# A helical minibinder against nuclear transport factor 2

We start with a 63-residue minibinder that lays two helices against nuclear transport factor 2 from Periophthalmus magnuspinnatus.

Here is the target: MFSQKQHQEEAQQVGSQFVRYYYNLFDTDRQQLQNLYTPESLLYWHGEVCRGSTQISSGITNLPFNKIVHVITTDDHQLTPQNYILSMVIGQLQMDSNRPVNFHETFLLKKESQSWMLINQAFRFTS

And here is the starting binder: MTEEERERNPAYQLLRRLYARYQADPTDPVLLLFRRLAEALREIFASWGDLTEEEFRELFGPR

Modelled complex:
């Protein structure tokens, strides 16, 4: 039986690996992100909601830029009482040749079988 | 401002494309996301001076 400290350390490791995997895939092959979502997943962009893996993937893949790069400034991860991973990311992203824009993004991850699935997500440009 | 200068402004071009995606079908829930992103980026780019008053008006109308 793992201690509470060991479970929190595992959540930090998993969350860190997940968000880095997420942004790498977003930046290189964002059509593949659909596999991280479920039919019940919710994505909020500046308060507007997109529901389910198909609709979320459509929004992401239809973003009108040729090149995007995410750089993480700070990320925090914690295990919730329901054994989900709550992750917070602060970083910069550059779309095409624009100046990098700061952003904040939150992820809620649920383990399903052998995979961590992205069930809630909220994104905002911050400056 | 000339049309060529506007075409070379990456902030203007990104906002134009986001807004055009929304305008293609403003009743589509996915396309509402593009309007929200455009509005947020508009404020950021304007505060940086990356949009002229004319470019702002062209994309979004009078303030």
């Amino acid at each position: 039986m793992f201690s509470q400290k060991q479970h929190q350390e595992e959540a930090q490791q998993v969350g860190s690996q997940f968000v880095r995997y997420y942004y790498n895939l977003f930046d290189t092959d964002r059509q593949q992100l659909q596999n991280l979502y479920t039919p019940e997943s919710l994505l909020y962009w500046h308060g507007e909601v997109c529901r389910g893996s198909t609709q979320i993937s459509s929004g992401i893949t239809n973003l009108p830029f040729n090149k995007i790069v995410h750089v993480i400034t700070t990320d925090d991860h914690q295990l919730t009482p329901q054994n989900y991973i709550l992750s917070m990311v602060i970083g910069q992203l550059q779309m095409d040749s624009n100046r990098p824009v700061n952003f904040h993004e939150t992820f809620l991850l649920k383990k399903e079988s052998q995979s961590w699935m992205l069930i809630n997500q909220a994104f905002r440009f911050t400056s | 401002m000339t049309e060529e200068e506007r075409e070379r402004n990456p902030a203007y071009q990104l906002l134009r494309r986001l807004y055009a995606r929304y305008q293609a079908d403003p009743t589509d829930p996915v396309l509402l996301l593009f309007r929200r992103l455009a509005e947020a980026l508009r404020e950021i780019f304007a505060s940086w001076g990356d949009l002229t008053e004319e470019e702002f008006r062209e994309l979004f109308g009078p303030r």

The binder's helix 2 runs along the target loops that carry Pro64 and Asn98. Helix 3 provides most of the interface, setting Leu33, Leu37, Leu41 and Ile44 against a largely hydrophobic strand surface that includes the target's Trp45, Met95, Val101 and Phe125. Binder Arg36 and Asp50 add salt bridges to target Glu48 and Arg99, respectively.

All the structures here, and all the verdicts on binding, come from computation rather than measurement. Each mutant is built on the best design so far and compared with it.

## The rim of the interface

We begin with Arg17Lys/Trp48Arg. In helix 2, Arg17 rests on the target's Pro64, and at the end of helix 3, Trp48 lies against the target's Arg99 and Val101. The predicted effect of the pair is stronger binding, so we carry both forward. Lys17 keeps the proline contact. Arg48 leaves Val101 but stays against target Arg99 and hydrogen-bonds to the backbone of Arg99 and Pro100. Those bonds may outweigh the cost of bringing two positive charges together, though we cannot credit either substitution alone.

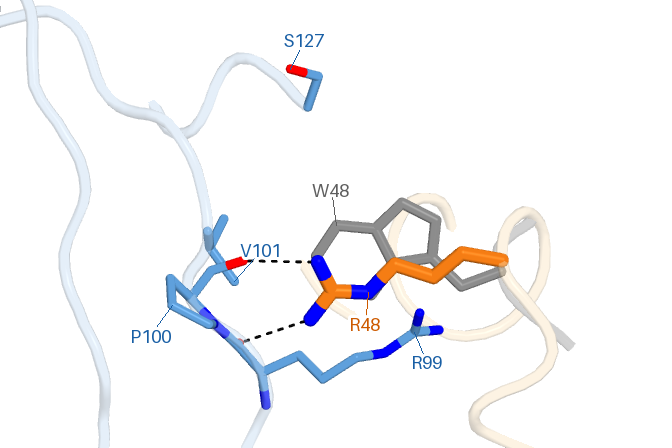
Trp48Arg beside target Arg99, Pro100, Val101 and Ser127, with the old side chain gray, the new one orange and target residues blue. The close-ups each come from a single predicted structure, whose polar contacts are dashed; a bond that most other predictions lack is treated as absent in the text.

Next is Arg36Lys, in helix 3, where the arginine leans on target Glu48 and forms a salt bridge with it. The modelled hold on the target is about the same, and we keep arginine. Lysine still touches Glu48 without the bridge, while binder Val30 picks up target Ser58. That bridge seems to contribute little, as is common for exposed charge pairs.

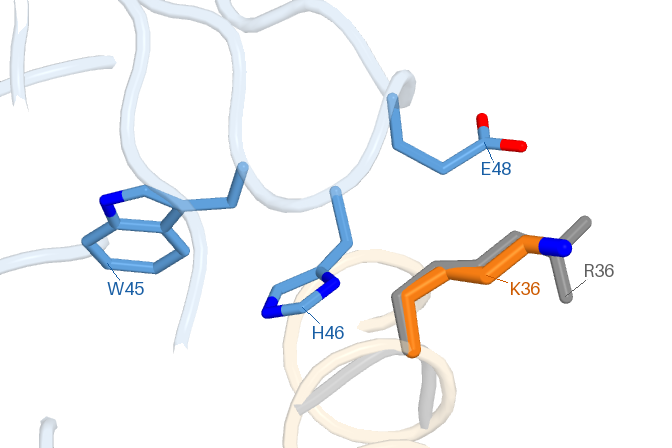
Arg36Lys with target Trp45, His46 and Glu48.

Leu14Ala trims a helix 2 side chain that sits on target Met95. Given this substitution, we would expect essentially unaltered binding, and leucine stays. Alanine touches target Phe65 instead, as does binder Leu18, and Lys17 finds a salt bridge with target Asp96. These new contacts may make up for the lost bulk.

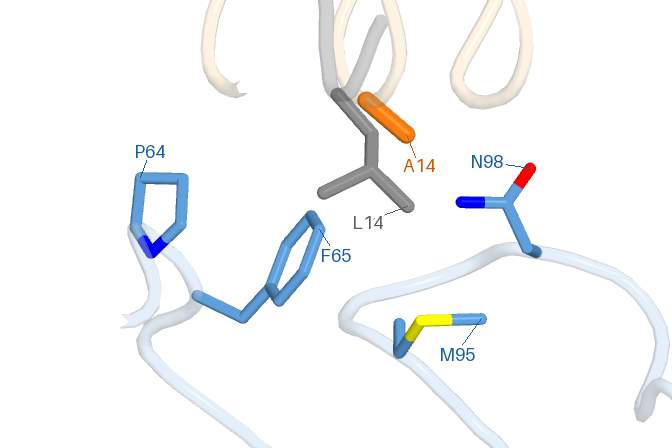
Leu14Ala with target Pro64, Phe65, Met95 and Asn98.

Further along helix 2 comes Arg21Lys. The arginine hydrogen-bonds to the backbone of target Asn62 and rests against Pro64. Predicted binding is on a par with the best design so far, which we retain. Lysine only grazes those two residues, so the arginine's hydrogen bond appears dispensable.

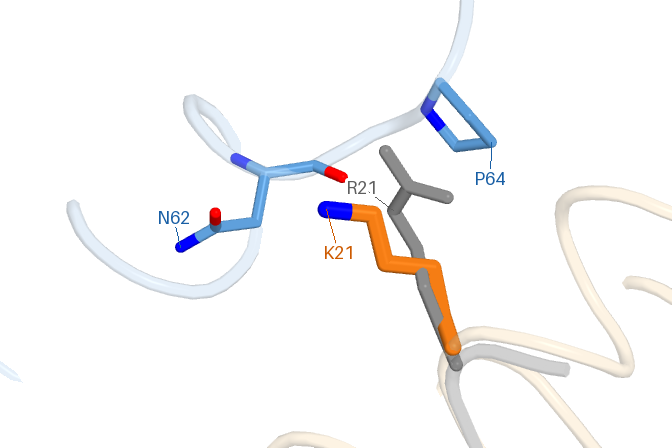
Arg21Lys with target Asn62 and Pro64.

## The strand surface and its neighboring loops

Ala40Ile/Ile44Glu alters two successive turns of helix 3. Ala40 sits against target His46, and Ile44 against target Val101, Phe125 and Ser127. The prediction is a large step back. The binder gets no reliable placement, so we have no new contacts to read. Isoleucine may crowd His46, and glutamate would put a charge on a mostly nonpolar patch; either could be responsible.

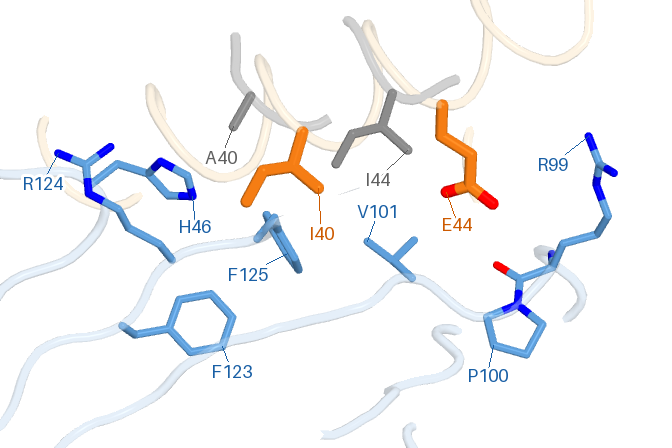
Ala40Ile/Ile44Glu overlaid on the earlier pose, with target residues including His46, Val101 and Phe125.

Now take Lys17Phe/Asp50Glu. Lys17 lies on target Pro64, while Asp50, in the loop after helix 3, pairs with target Arg99. The predicted effect is that binding gets weaker. Phenylalanine hardly reaches the proline, although glutamate keeps the salt bridge. Binder Phe45 and Arg48 gain contacts with target Val101 and Ser127, but Pro10 and Arg48 lose backbone hydrogen bonds to the target's Asn98–Arg99 loop, and Phe34 leaves target Gly59. A looser fit on that loop could explain the decline.

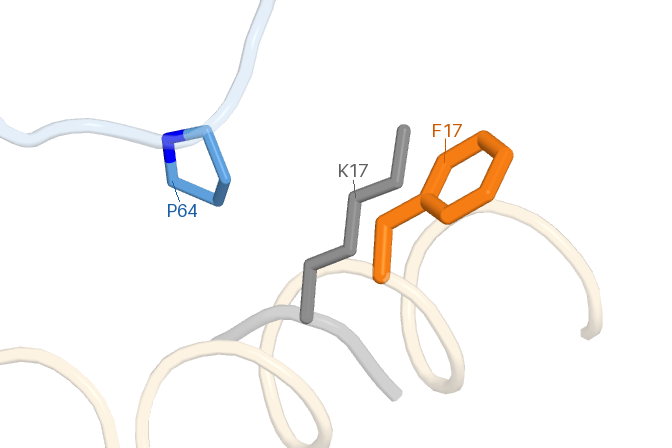
Lys17Phe with target Pro64.

In Leu33Glu/Arg48Tyr, we replace the leucine that covers target Trp45, Glu48 and Cys50, along with the arginine bonded to the target backbone at Arg99 and Pro100. This mutant's predicted hold is far weaker, and its position on the target is uncertain. Glu33 would bring a negative charge to a hydrophobic patch beside the target's own glutamate, and tyrosine may not reproduce the arginine's hydrogen bonds.

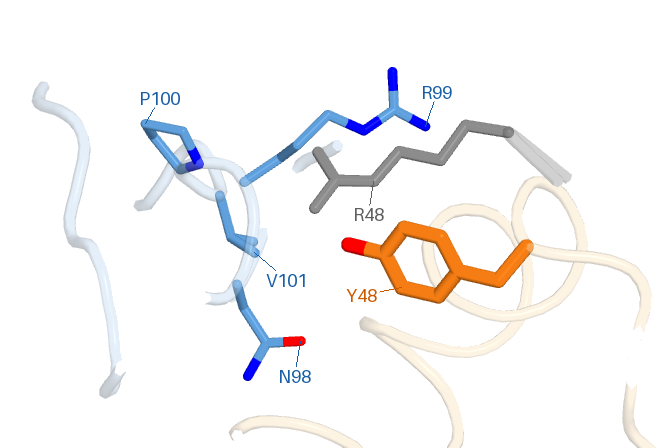
Arg48Tyr overlaid on the earlier pose, with target Asn98, Arg99, Pro100 and Val101.

Leu14Lys/Leu32Tyr changes one leucine in each helix, the first touching target Met95 and the second target Glu48. Here the model expects greatly diminished binding. Both contacts survive, Lys14 also reaches target Phe65, and binder Val30 and Phe45 gain contacts. However, Ala11 and Arg48 lose backbone hydrogen bonds to target Asn98 and Arg99, and Phe34 leaves target Gly59. A charge between methionine and phenylalanine is plausibly costly, but the tyrosine may share the blame.

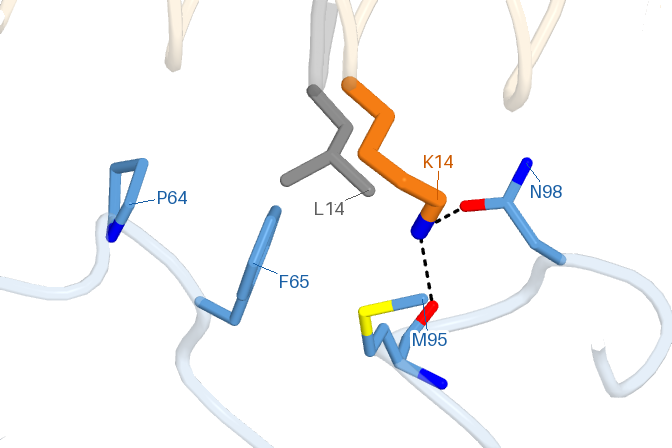
Leu14Lys with target Pro64, Phe65, Met95 and Asn98.

Leu37Pro/Ala40Phe takes us to the middle of helix 3, where Leu37 lies on target Trp45 and Phe125 and Ala40 meets target His46. Computed binding is much worse than for the best design so far, and no trustworthy pose emerges. Proline tends to break a helix, and phenylalanine needs far more room than alanine.

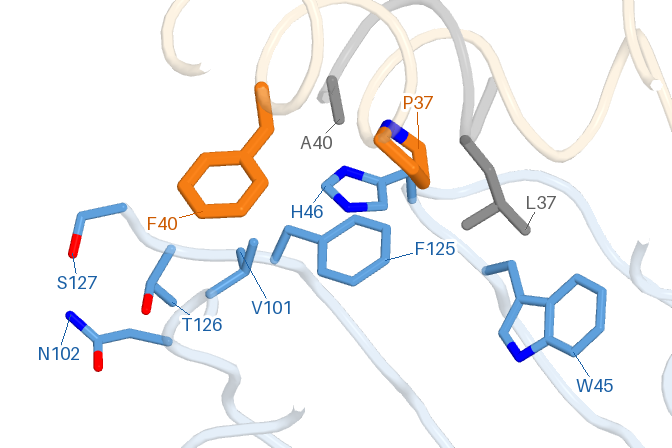
Leu37Pro/Ala40Phe overlaid on the earlier pose, with target residues including Trp45, His46 and Phe125.

Ala40Val then changes the residue against target His46 on its own. It comes out as a large predicted regression. Valine makes no consistent contact with the target. Since it adds just two methyl groups, I infer that the helix sits too close here for a larger side chain, which also fits the isoleucine and phenylalanine mutants.

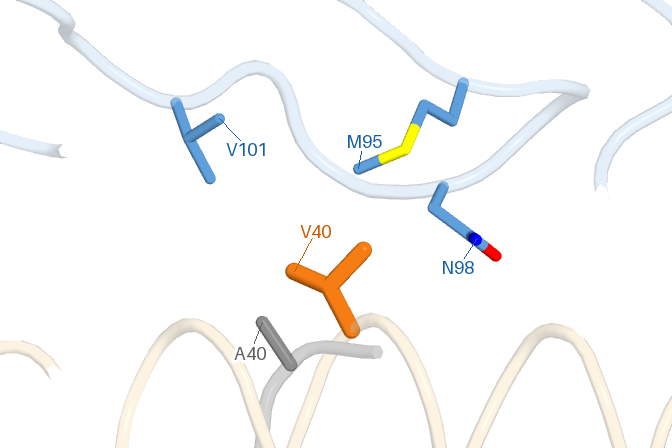
Ala40Val with the old binder overlaid on the new pose, showing target Met95, Asn98 and Val101.

Leu32Tyr/Phe45Trp enlarges two helix 3 residues. Leu32 touches target Glu48, and Phe45 only brushes target Asn98 and Val101. Binding is predicted to get weaker. Tyrosine keeps the Glu48 contact, and the new tryptophan settles against target Met95, Asn98 and Val101, so the contacts don't explain the loss. Both mutants containing Tyr32 fare worse, which makes it a suspect, though neither isolates it.

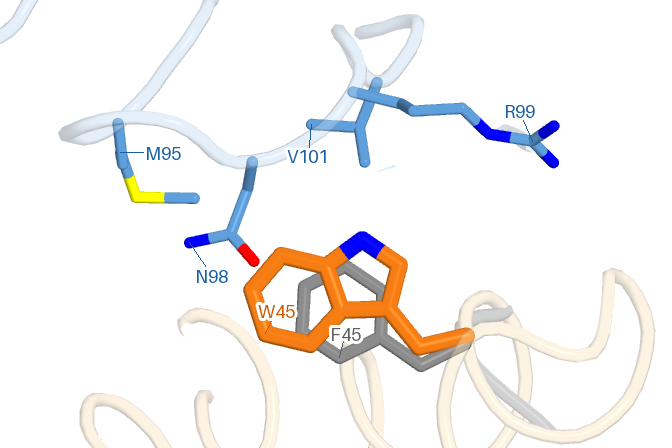
Phe45Trp with target Met95, Asn98, Arg99 and Val101.

## The Trp45 patch and the Arg99 loop

Leu33Ile swaps in an isomer of the leucine that covers target Trp45, Glu48 and Cys50. In this mutant, the binder's computed hold is stronger, and it becomes the best design so far. Isoleucine touches the same three residues, while binder Phe34 loses target Gly59. The contacts offer no clear reason for the gain; perhaps branching nearer the backbone fits this patch more snugly.

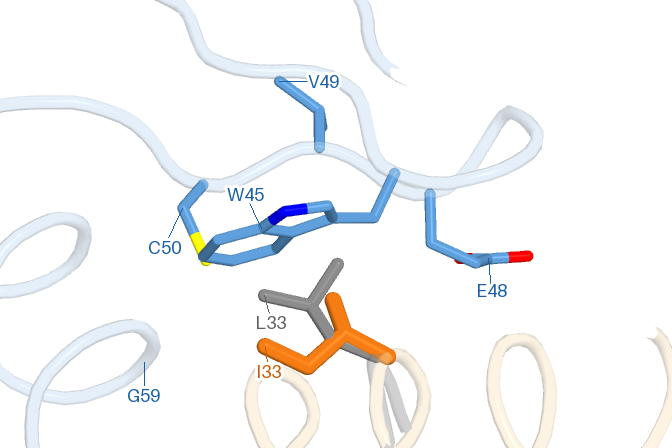
Leu33Ile with target Trp45, Glu48, Val49, Cys50 and Gly59.

With Ile33 in place, we come to Pro10Ile/Asp50Ala. Pro10 rests on target Ser97 and Asn98, with a backbone hydrogen bond to the latter, and Asp50 pairs with target Arg99. Given these substitutions, we would expect diminished binding. Ile10 keeps the packing without the hydrogen bond, and Ala50 has no lasting contact. Binder Glu7 takes over the salt bridge, but Arg48 trades its bonds to target Arg99 for one to Ser127, and Ile33 leaves target Glu48. Again, the decline may reflect a poorer grip on this loop.

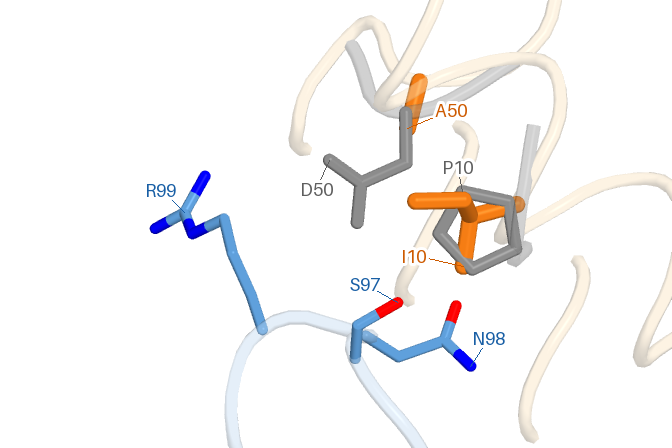
Pro10Ile/Asp50Ala with target Ser97, Asn98 and Arg99.

Leu14Val/Leu37Asn replaces Leu14, now touching target Pro64 and Met95, and Leu37, on target Trp45 and Phe125. Predicted binding falls far below that of the best design so far, with no dependable pose. Because position 14 tolerated alanine, I suspect the polar asparagine between two aromatic rings, though valine could contribute.

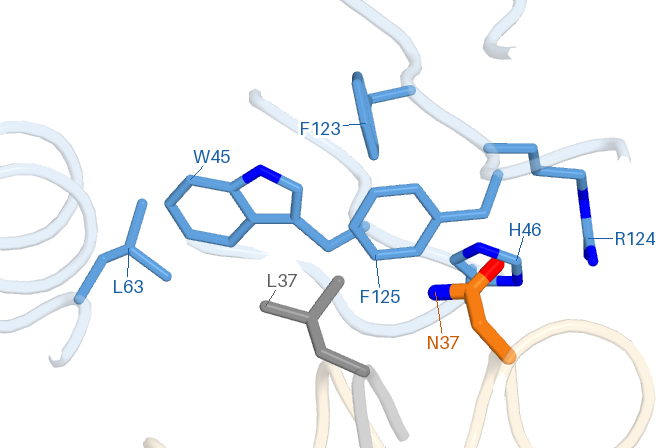
Leu37Asn overlaid on the earlier pose, with target residues including Trp45, Leu63 and Phe125.

Arg48Met changes only the arginine that lies along target Arg99 and bonds to the backbone there and at Pro100. The model marks it as a major regression and cannot place the binder with confidence. Methionine removes the charge repulsion but also the side chain's hydrogen-bond donors. The starting design docks with tryptophan here, so arginine is not the only option; methionine may offer neither arginine's polar bonds nor tryptophan's broad surface.

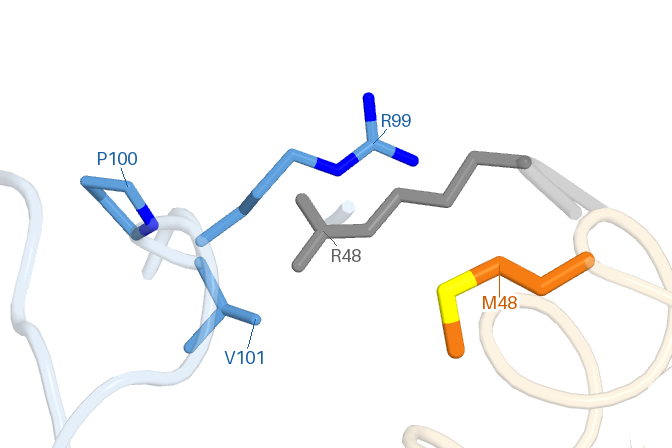
Arg48Met overlaid on the earlier pose, with target Arg99, Pro100 and Val101.

Leu37Ile/Ile44Trp alters both Leu37, on target Trp45 and Phe125, and Ile44, on target Phe125 and Ser127. The predicted effect is much weaker binding, again without a credible pose. Both replacements are hydrophobic, so shape probably matters: tryptophan may be too large, or isoleucine may branch in the wrong place.

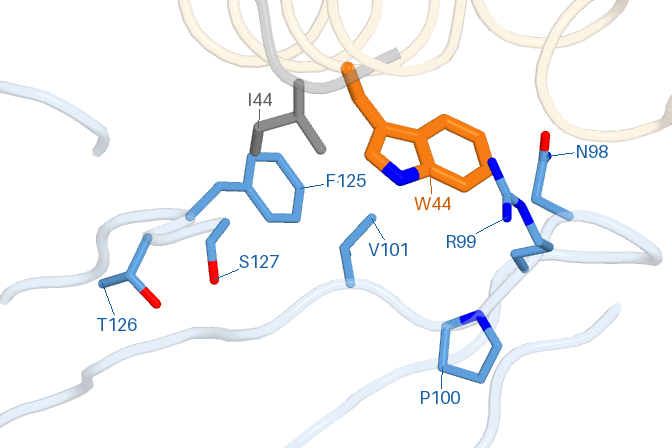
Ile44Trp overlaid on the earlier pose, with target residues including Val101, Phe125 and Ser127.

We return to Arg36Lys, now with Ile33 nearby and the arginine still salt-bridged to target Glu48. The predicted hold is essentially unchanged, and arginine stays. As before, lysine keeps the contact and loses the bridge, suggesting that this pairing is optional in both backgrounds.

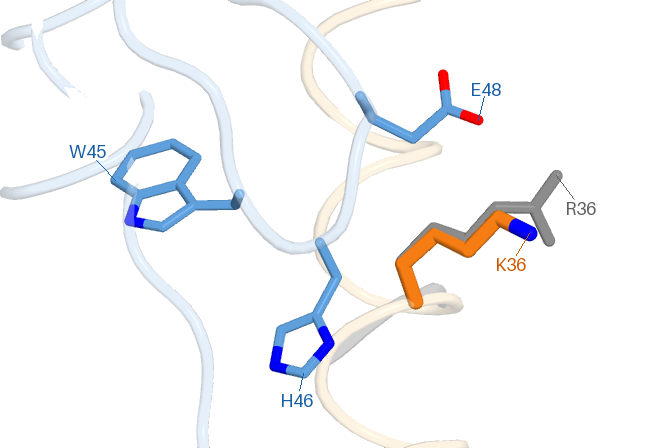
Arg36Lys in the Ile33 background, with target Trp45, His46 and Glu48.

## What this target wants

The best design overall carries Arg17Lys/Leu33Ile/Trp48Arg. It has a confidently modelled interface and is predicted to bind better than the starting design.

Here is its sequence: MTEEERERNPAYQLLRKLYARYQADPTDPVLLIFRRLAEALREIFASRGDLTEEEFRELFGPR

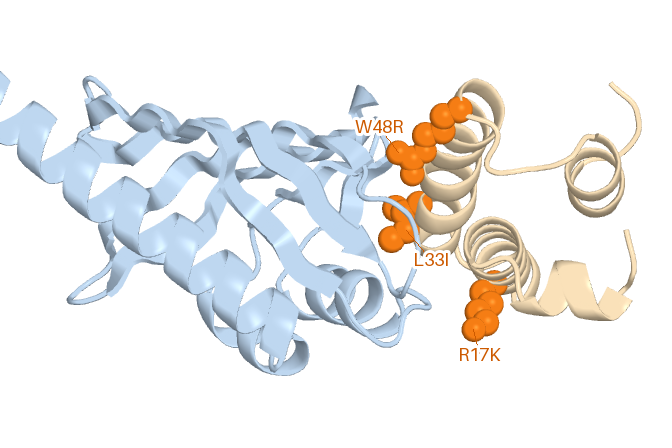
The final complex, with the target pale blue, the binder pale orange and the side chains that differ from the start as orange spheres.

The predictions favor a closely fitted aliphatic face on helix 3: isoleucine at 33 against target Trp45, leucine at 37 and isoleucine at 44 around target Phe125, and little alanine at 40 against target His46. Leu41 also sits in this core, though it was never varied. At the target's Asn98–Pro100 loop, they favor Arg48 with its hydrogen bonds to the backbone, and, less certainly, Pro10 and Asp50.

The rim is more forgiving, with lysine at 21 or 36 and alanine at 14 each leaving predicted binding about the same. The model argues against enlarging residue 40 or putting methionine at 48. From paired substitutions, it also cautions against charged or polar groups on the hydrophobic patches, proline within helix 3, and extra aromatic bulk at 32, 44 or 45.